Client: The target is a bacterial DNA-binding transcriptional regulator of the MarR family.

Target sequence: MELKNTLGYLLAQTARNIHVRMNDFFSGYGLTLEQWTALKLIKENSPLCQKELARLNHKSPNTIKALVDRLQSKGLIHREEDPSDRRNLILSLTSEGETLVARISPMEDKANALLESPLTKEERVLMKKLLKKMNS

Starting minibinder: SREEMLRELRIVREILVRGVLEDPGISSDRLVEAILRRIRDRAIAFFLLGLLDRAVRLGARIREGESREEVERELEELVDRHIANYVRNQ

A model of the two together, with the target as the first chain:
């Protein structure tokens, strides 16, 4: 089987293309896809420590530290020490961060619809089911 | 092709600038419909979706009493700067 017809190659290429498209979308808000993902994970999982964010993102501690530093410099998140473990930093959105997430979320829904638009409704449902099965 | 890209970016500019200025209360949803009907290049469509909210918010300032001429200049600057950056990165 040719490399470019393997499922692994097709999935990797699709993921790269989606990454490019979503970064184009988020650039209009001054964000990268990685920054957006971190904001959403913090909002959805608060209270969330930096170690947990690294685990959820499958990223190294240094990579997550740099990302968190950048989000804080933009005024979008707070960091504070965990009272029970001073080495642990708890992350939350600022009011500016909450406002930005609320503004972007409905437009992200439209961007996701655009990503999925080559597929029928039935194909979207099946694709999501199969991808979840492959990741279980 | 580059020619097709530039043609579609002109359509993006038209949708974001003229669409907002002719109807300062226009919703992002209505501009999205215009985008999806007229833009065939998916990368350009994603780029345009990322600017819609900012363009609509600029246009809304006309209804809040700001000068139409000032808002028009800011809107054109926003859109033209981002288009130039998009073209540079291709």
């Amino acid at each position: 089987m040719e490399l470019k017809n393997t499922l692994g190659y097709l999935l990797a290429q699709t993921a790269r293309n989606i990454h490019v498209r979503m970064n184009d979308f988020f650039s209009g808000y001054g964000l990268t896809l990685e920054q957006w993902t971190a904001l959403k994970l913090i909002k959805e999982n608060s209270p969330l420590c930096q170690k947990e964010l690294a685990r959820l993102n499958h990223k190294s501690p240094n990579t997550i530290k740099a990302l968190v530093d950048r989000l804080q410099s933009k005024g979008l998140i707070h960091r504070e020490e965990d009272p029970s473990d001073r080495r642990n930093l708890i992350l939350s959105l600022t009011s500016e961060g909450e406002t930005l997430v609320a503004r972007i979320s409905p437009m992200e829904d439209k961007a996701n619809a655009l990503l999925e638009s080559p597929l029928t409704k039935e194909e979207r449902v099946l694709m999501k089911k199969l991808l979840k099965k492959m990741n279980s | 092709s580059r020619e097709e890209m530039l043609r579609e970016l002109r359509i993006v500019r038209e949708i974001l600038v003229r669409g907002v200025l002719e109807d300062p209360g226009i919703s992002s949803d209505r501009l999205v419909e215009a985008i999806l009907r007229r833009i065939r290049d998916r990368a350009i469509a994603f780029f345009l979706l990322g600017l819609l909210d900012r363009a609509v918010r600029l246009g809304a300032r006309i209804r809040e009493g700001e000068s139409r001429e000032e808002v028009e200049r800011e809107l054109e600057e926003l859109v033209d700067r981002h288009i130039a950056n998009y073209v540079r990165n291709q």

Consultant: All the structures and changes in binding here are predictions, not measurements.

Client: F46, on the binder's third helix, rests against the target's R21, M22, A111, L114 and L115. True or false: F46W weakens predicted binding.

Consultant: True, it is predicted to bind more weakly than the starting design. The mutant has no reliable bound position, so its contacts can't be read. Tryptophan is probably too bulky for this largely hydrophobic pocket.

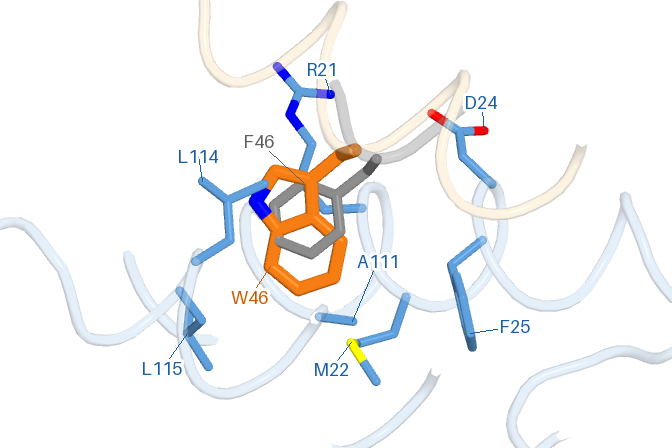
F46W, with the old side chain in gray, the new one in orange, and target residues including R21, M22, A111, L114 and L115 in blue. Here and below, any dashes link polar atoms that lie close in one sampled model; the discussion ignores those that don't recur across predictions.

Client: Binder L49 lies against the target's F25, A111 and L114. What would you anticipate from L49K?

Consultant: A steep decline in predicted binding. No convincing complex emerges, likely because lysine brings a charge onto a nonpolar patch, where it must shed water for little in return.

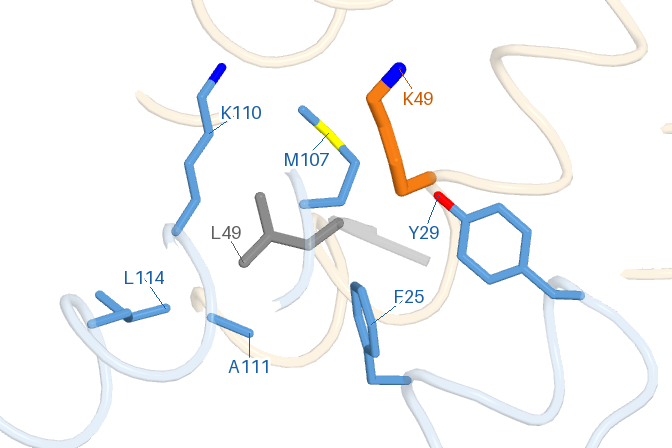
L49K, with target residues including F25, A111 and L114.

Client: Binder R42 hydrogen-bonds to the target's S117 and L114 backbone, and leans on its P118. Give me a call on R42M: keep, cut, or indifferent?

Consultant: Indifferent; predicted binding is flat, so R42 stays. Methionine gives up those contacts and settles against the target's R21 and L114. The new packing may make up for the lost hydrogen bonds.

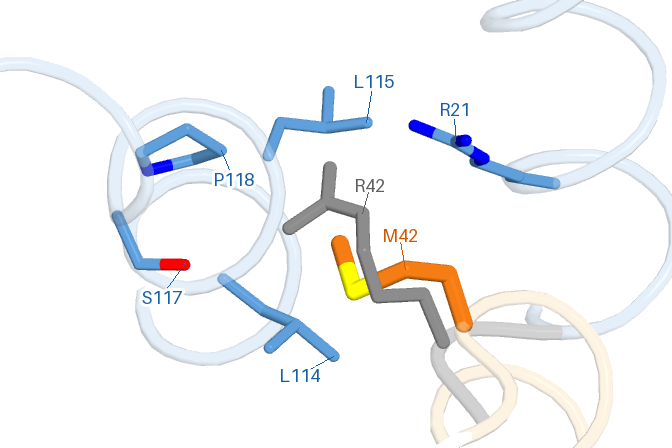
R42M beside the target's R21, L114, S117 and P118.

Client: Binder G50 only grazes the target's F25, G28 and Y29. What is the net effect of G50L?

Consultant: A large net loss in predicted binding, and the mutant can't be placed on the target with confidence. Having no side chain, glycine probably lets the helices approach closely, whereas leucine would hold them apart.

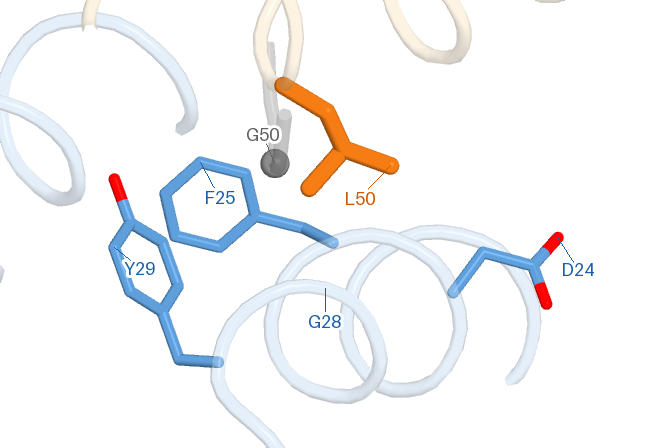
G50L with the target's D24, F25, G28 and Y29.

Client: Back to binder F46, in the pocket formed by the target's R21, M22, A111, L114 and L115. True or false: F46I makes a weaker binder in the predictions.

Consultant: False, it is predicted to be much stronger, and this mutant becomes the running best. Isoleucine keeps the target's R21, A111, L114 and L115 as neighbors and trades M22 for F25. Its compact shape, branched near the backbone, seems to fit better than an aromatic ring.

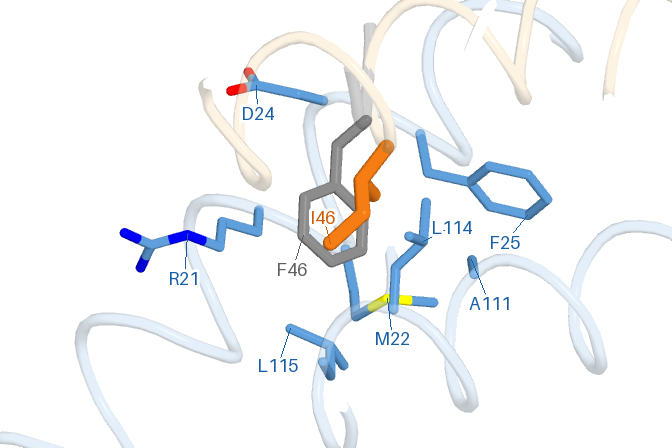
F46I among the target's R21, M22, F25, A111, L114 and L115.

Client: Binder R54 donates a hydrogen bond to the backbone of the target's G28. If you tried R54Y, what would you expect?

Consultant: Essentially no change in predicted binding, so the running best retains R54. Tyrosine just brushes the target's G28, which suggests the hydrogen bond contributes little.

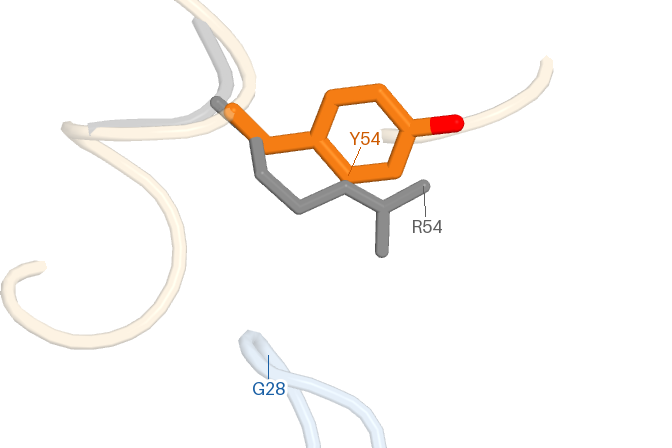
R54Y next to the target's G28.

Client: Binder I46 now touches the target's R21, F25, A111, L114 and L115. Keep, cut, or indifferent on I46L?

Consultant: Cut; modelled binding worsens sharply. Leucine picks up the target's M22 and loses L114, which binder R42 now lies against. Leucine and isoleucine are equal in size and similarly hydrophobic, so the likely cause is where the side chain branches.

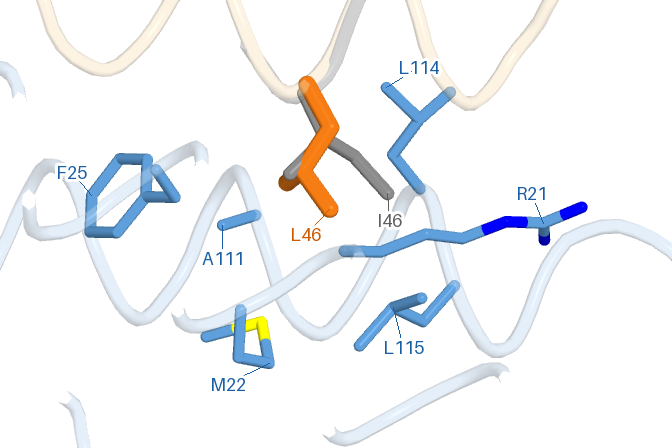
I46L with the target's R21, M22, F25, A111, L114 and L115.

Client: D41 sits in a binder loop and has no lasting contact with the target. What is the net effect of giving the running best D41S?

Consultant: No net effect is predicted, and D41 stays. Serine doesn't engage the target either, so the charge here appears to matter little.

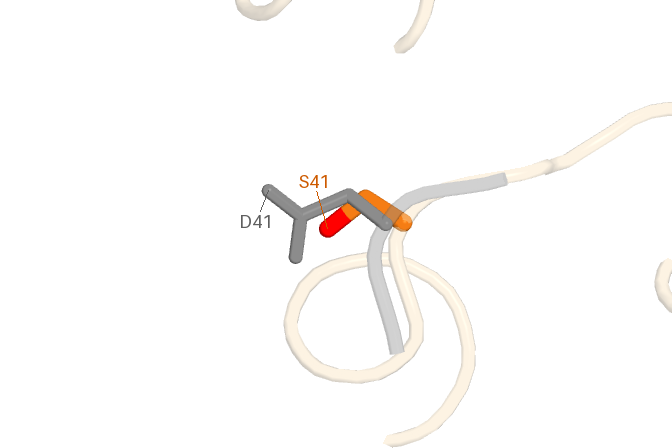
D41S, with no target residue near enough to show.

Client: With I46 in place, binder G50 still skims the target's F25, G28 and Y29. True or false: G50L weakens predicted binding in this background.

Consultant: True, it is predicted to be far weaker, again without a dependable bound arrangement. A better fit at binder position 46 apparently can't make room for leucine one turn along the helix.

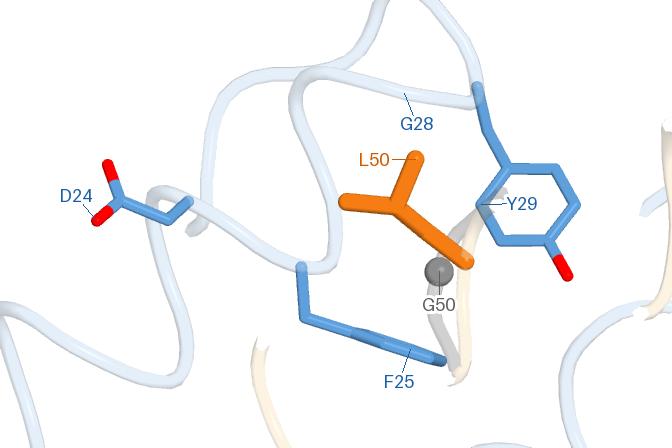
G50L alongside target residues D24, F25, G28 and Y29.

Client: Y86, on the binder's fourth helix, rests on the target's D24. What outcome would you anticipate for Y86I?

Consultant: A large decline in computed binding. Isoleucine hardly reaches the target's D24. Tyrosine's long, flat side chain probably spans a gap that a shorter, branched one leaves open.

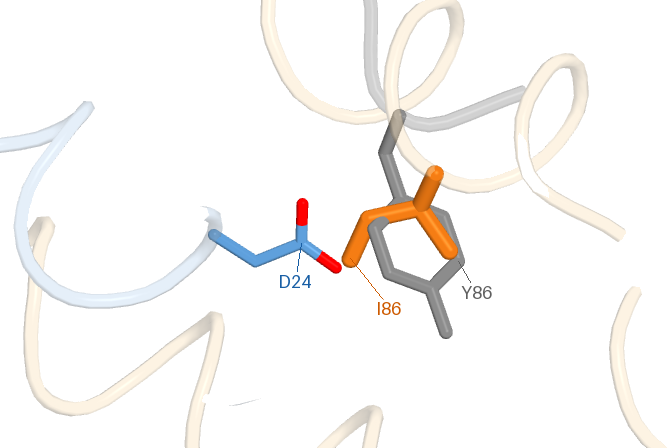
Y86I and the target's D24.

Client: In the running best, binder L49 contacts the target's F25, M107, K110, A111 and L114. What's your call on L49M?

Consultant: Indifferent; predicted binding holds level, and L49 stays. Methionine keeps all those partners except L114. Meanwhile binder R42 gains packing against the target's L114, and binder I46 loses the target's A111. A flexible hydrophobic chain with enough reach seems an adequate substitute.

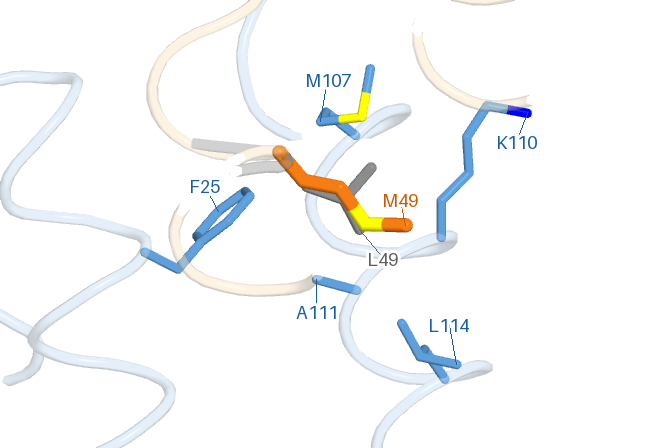
L49M among the target's F25, M107, K110, A111 and L114.

Client: Binder D53 sits against the target's Y29 and forms a salt bridge with its R103. What does D53G do on balance?

Consultant: It brings a heavy loss in predicted binding. Glycine makes no salt bridge and only faint contact with the target's Y29, and it may also destabilize the binder's helix. This mutant can't separate those explanations.

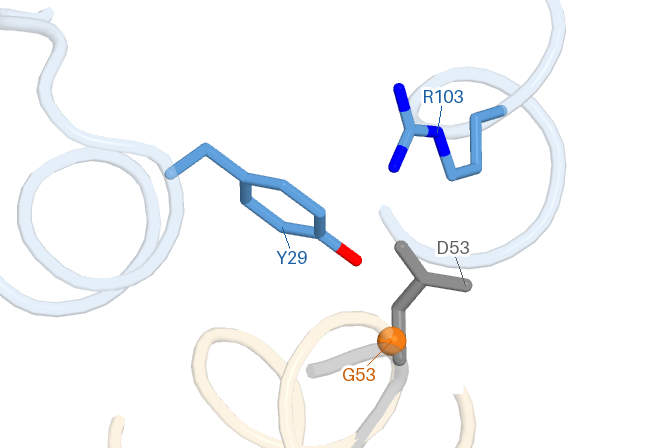
D53G with the target's Y29 and R103.

Client: Take binder L49 again, with its target partners F25, M107, K110, A111 and L114. True or false: L49V lowers predicted affinity.

Consultant: True, predicted affinity falls a long way. Of those partners, valine reaches only F25. Binder I46 also loses the target's A111, though binder S28 gains contact with the target's M107. Valine is presumably too short to cover the patch as leucine and methionine do.

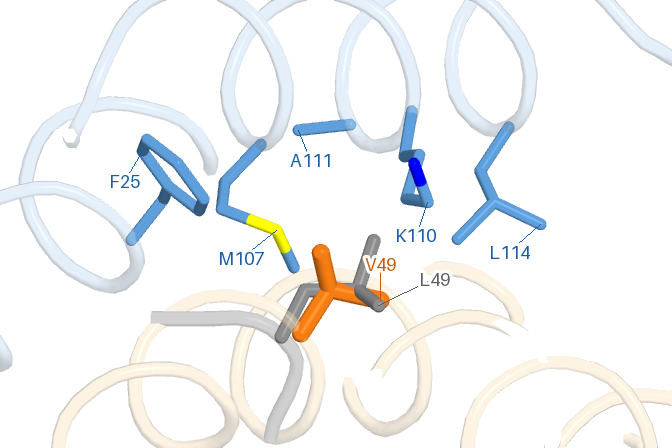
L49V with the target's F25, M107, K110, A111 and L114.

Client: Binder A43 is tucked against the target's R21. If you tried A43D, what would you anticipate?

Consultant: A decline in predicted binding. Aspartate keeps that contact and adds a salt bridge to the target's R21, so the contacts alone don't explain it. Partly burying a charge may cost more than the pairing repays.

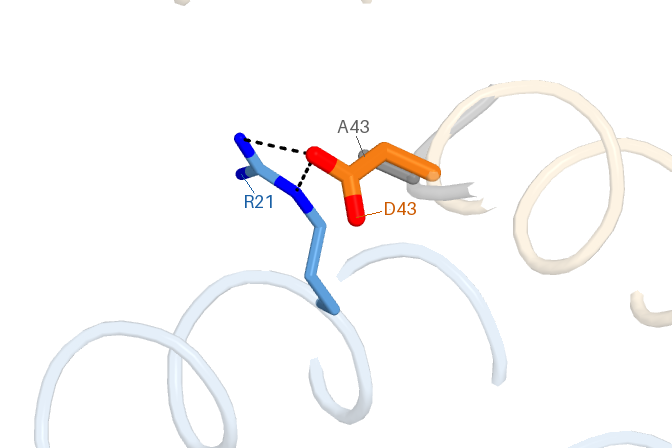
A43D beside the target's R21.

Client: Binder L52 leans on the target's M107. Give me a call on L52V: keep, cut, or indifferent?

Consultant: Keep; predicted binding improves, making F46I/L52V the running best. Valine still touches the target's M107, while binder D53 gains a hydrogen bond to the target's Y29 and loses its salt bridge to R103. The smaller side chain may let the helix settle differently, and that salt bridge looks dispensable.

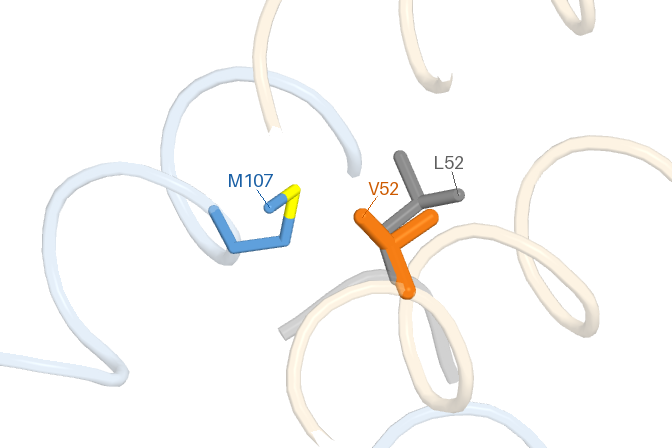
L52V next to the target's M107.

Client: Binder F47 lies against the target's D24. What is the net effect when the running best takes on F47Y?

Consultant: A net loss in modelled binding. Tyrosine still meets the target's D24, but binder Y86 no longer does. The added hydroxyl may nudge Y86 out of a useful contact.

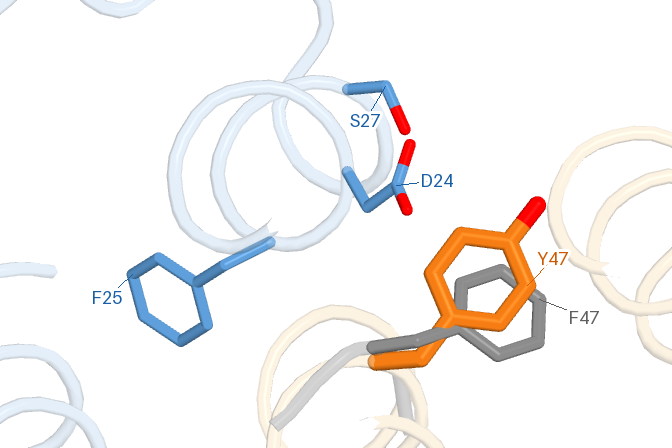
F47Y with the target's D24, F25 and S27.

Client: In this background, binder I46 contacts the target's R21, A111, L114 and L115. True or false: I46N is expected to weaken binding.

Consultant: True, predicted binding is much weaker. Asparagine hydrogen-bonds to the backbone of the target's R21 but loses the packing. Binder R42 also loses its hydrogen bonds to the target's L114 and L115 backbone, resting on L114 instead. A polar amide is probably a poor replacement for hydrocarbon in this pocket.

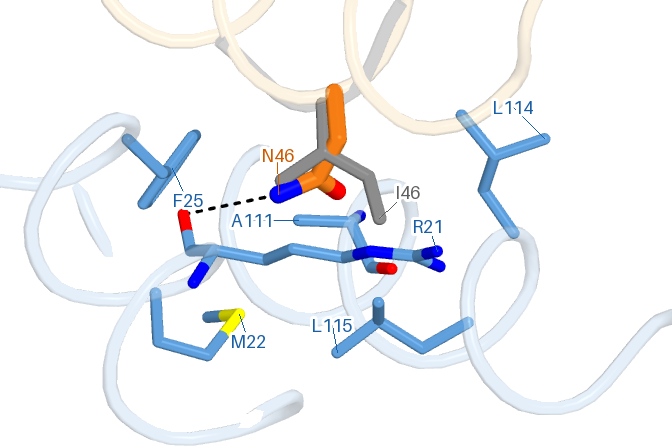
I46N among the target's R21, M22, F25, A111, L114 and L115.

Client: Starting from those same contacts at binder I46, what would you expect of I46L now that V52 is present?

Consultant: Once more, a steep predicted decline. Leucine touches the target's R21, M22, F25, A111 and L114 but not L115. Binder R42 gains packing on the target's L114, and binder Y86 loses the target's D24. Like phenylalanine, leucine reaches the target's M22, and does so in both backgrounds, which may signal a less favorable seating.

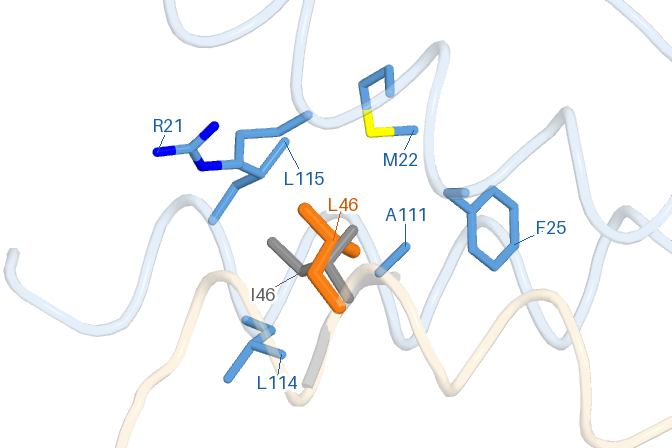
I46L alongside target residues R21, M22, F25, A111, L114 and L115.

Client: L48, on the binder's third helix, makes no consistent contact with the target. Keep, cut, or indifferent on L48A?

Consultant: Keep; computed binding improves, and the mutation joins the running best. Alanine has no regular target partner either, so contacts don't account for the gain. It might favor the helix or ease packing within the binder.

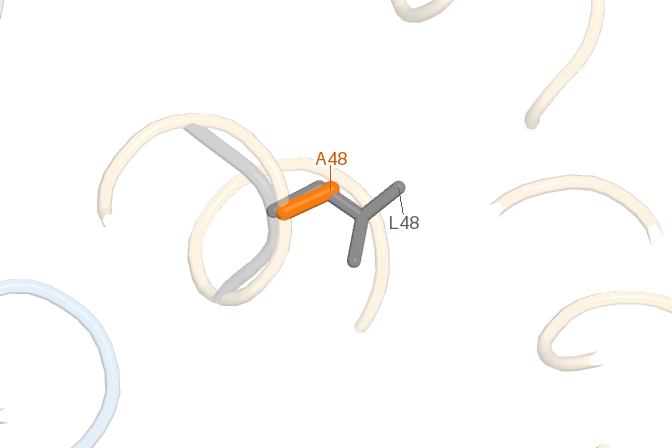
L48A, with no target residue close enough to draw.

Client: Which design comes out best overall?

Consultant: The F46I/L48A/L52V mutant, which is predicted to bind far better than the starting design and has a confidently modelled interface.

Its sequence: SREEMLRELRIVREILVRGVLEDPGISSDRLVEAILRRIRDRAIAIFALGLVDRAVRLGARIREGESREEVERELEELVDRHIANYVRNQ

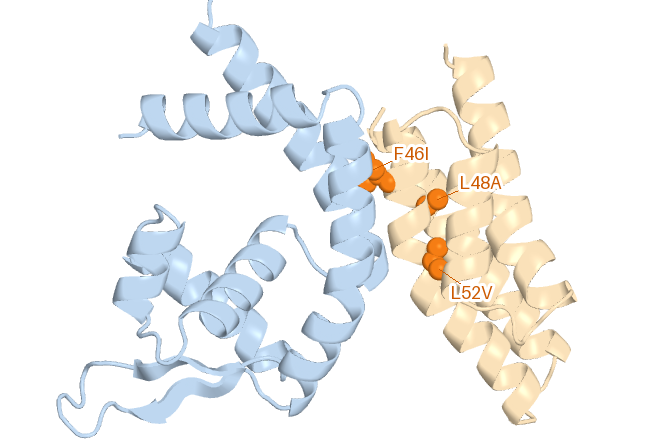
The whole complex, with the target in pale blue, the binder in pale orange and the side chains of F46I/L48A/L52V as orange spheres.

Client: So what does this target want from a binder?

Consultant: The predictions favor a helix that lays well-fitted hydrophobic side chains across the target's F25, M107, A111, L114 and L115. Binder position 46 does best with isoleucine, ahead of aromatic rings, asparagine and even leucine. Position 49 needs a nonpolar side chain with reach, leucine or methionine, rather than valine or lysine. Glycine is strongly favored over leucine at 50, valine is preferred to leucine at 52, and alanine to leucine at 48, away from the contact surface.

Around that core, the predictions favor binder F47 and Y86 against the target's D24, binder A43 against the target's R21, and binder D53 against the target's Y29 and R103. The best design also sets binder V32 on the target's M107 and K110 and binder L36 on the target's L114, and binder H82 hydrogen-bonds to the backbone of the target's S27, though no mutant tests these. Binder positions 41, 42 and 54 each tolerate the one replacement tried.

The predictions argue against extra bulk where the helices meet, polar or charged groups in the hydrophobic core, and shortening the side chains at binder positions 49, 53 and 86. A new salt bridge or hydrogen bond is no guarantee of better predicted binding, and on this surface the fit of the side chain appears to count for more.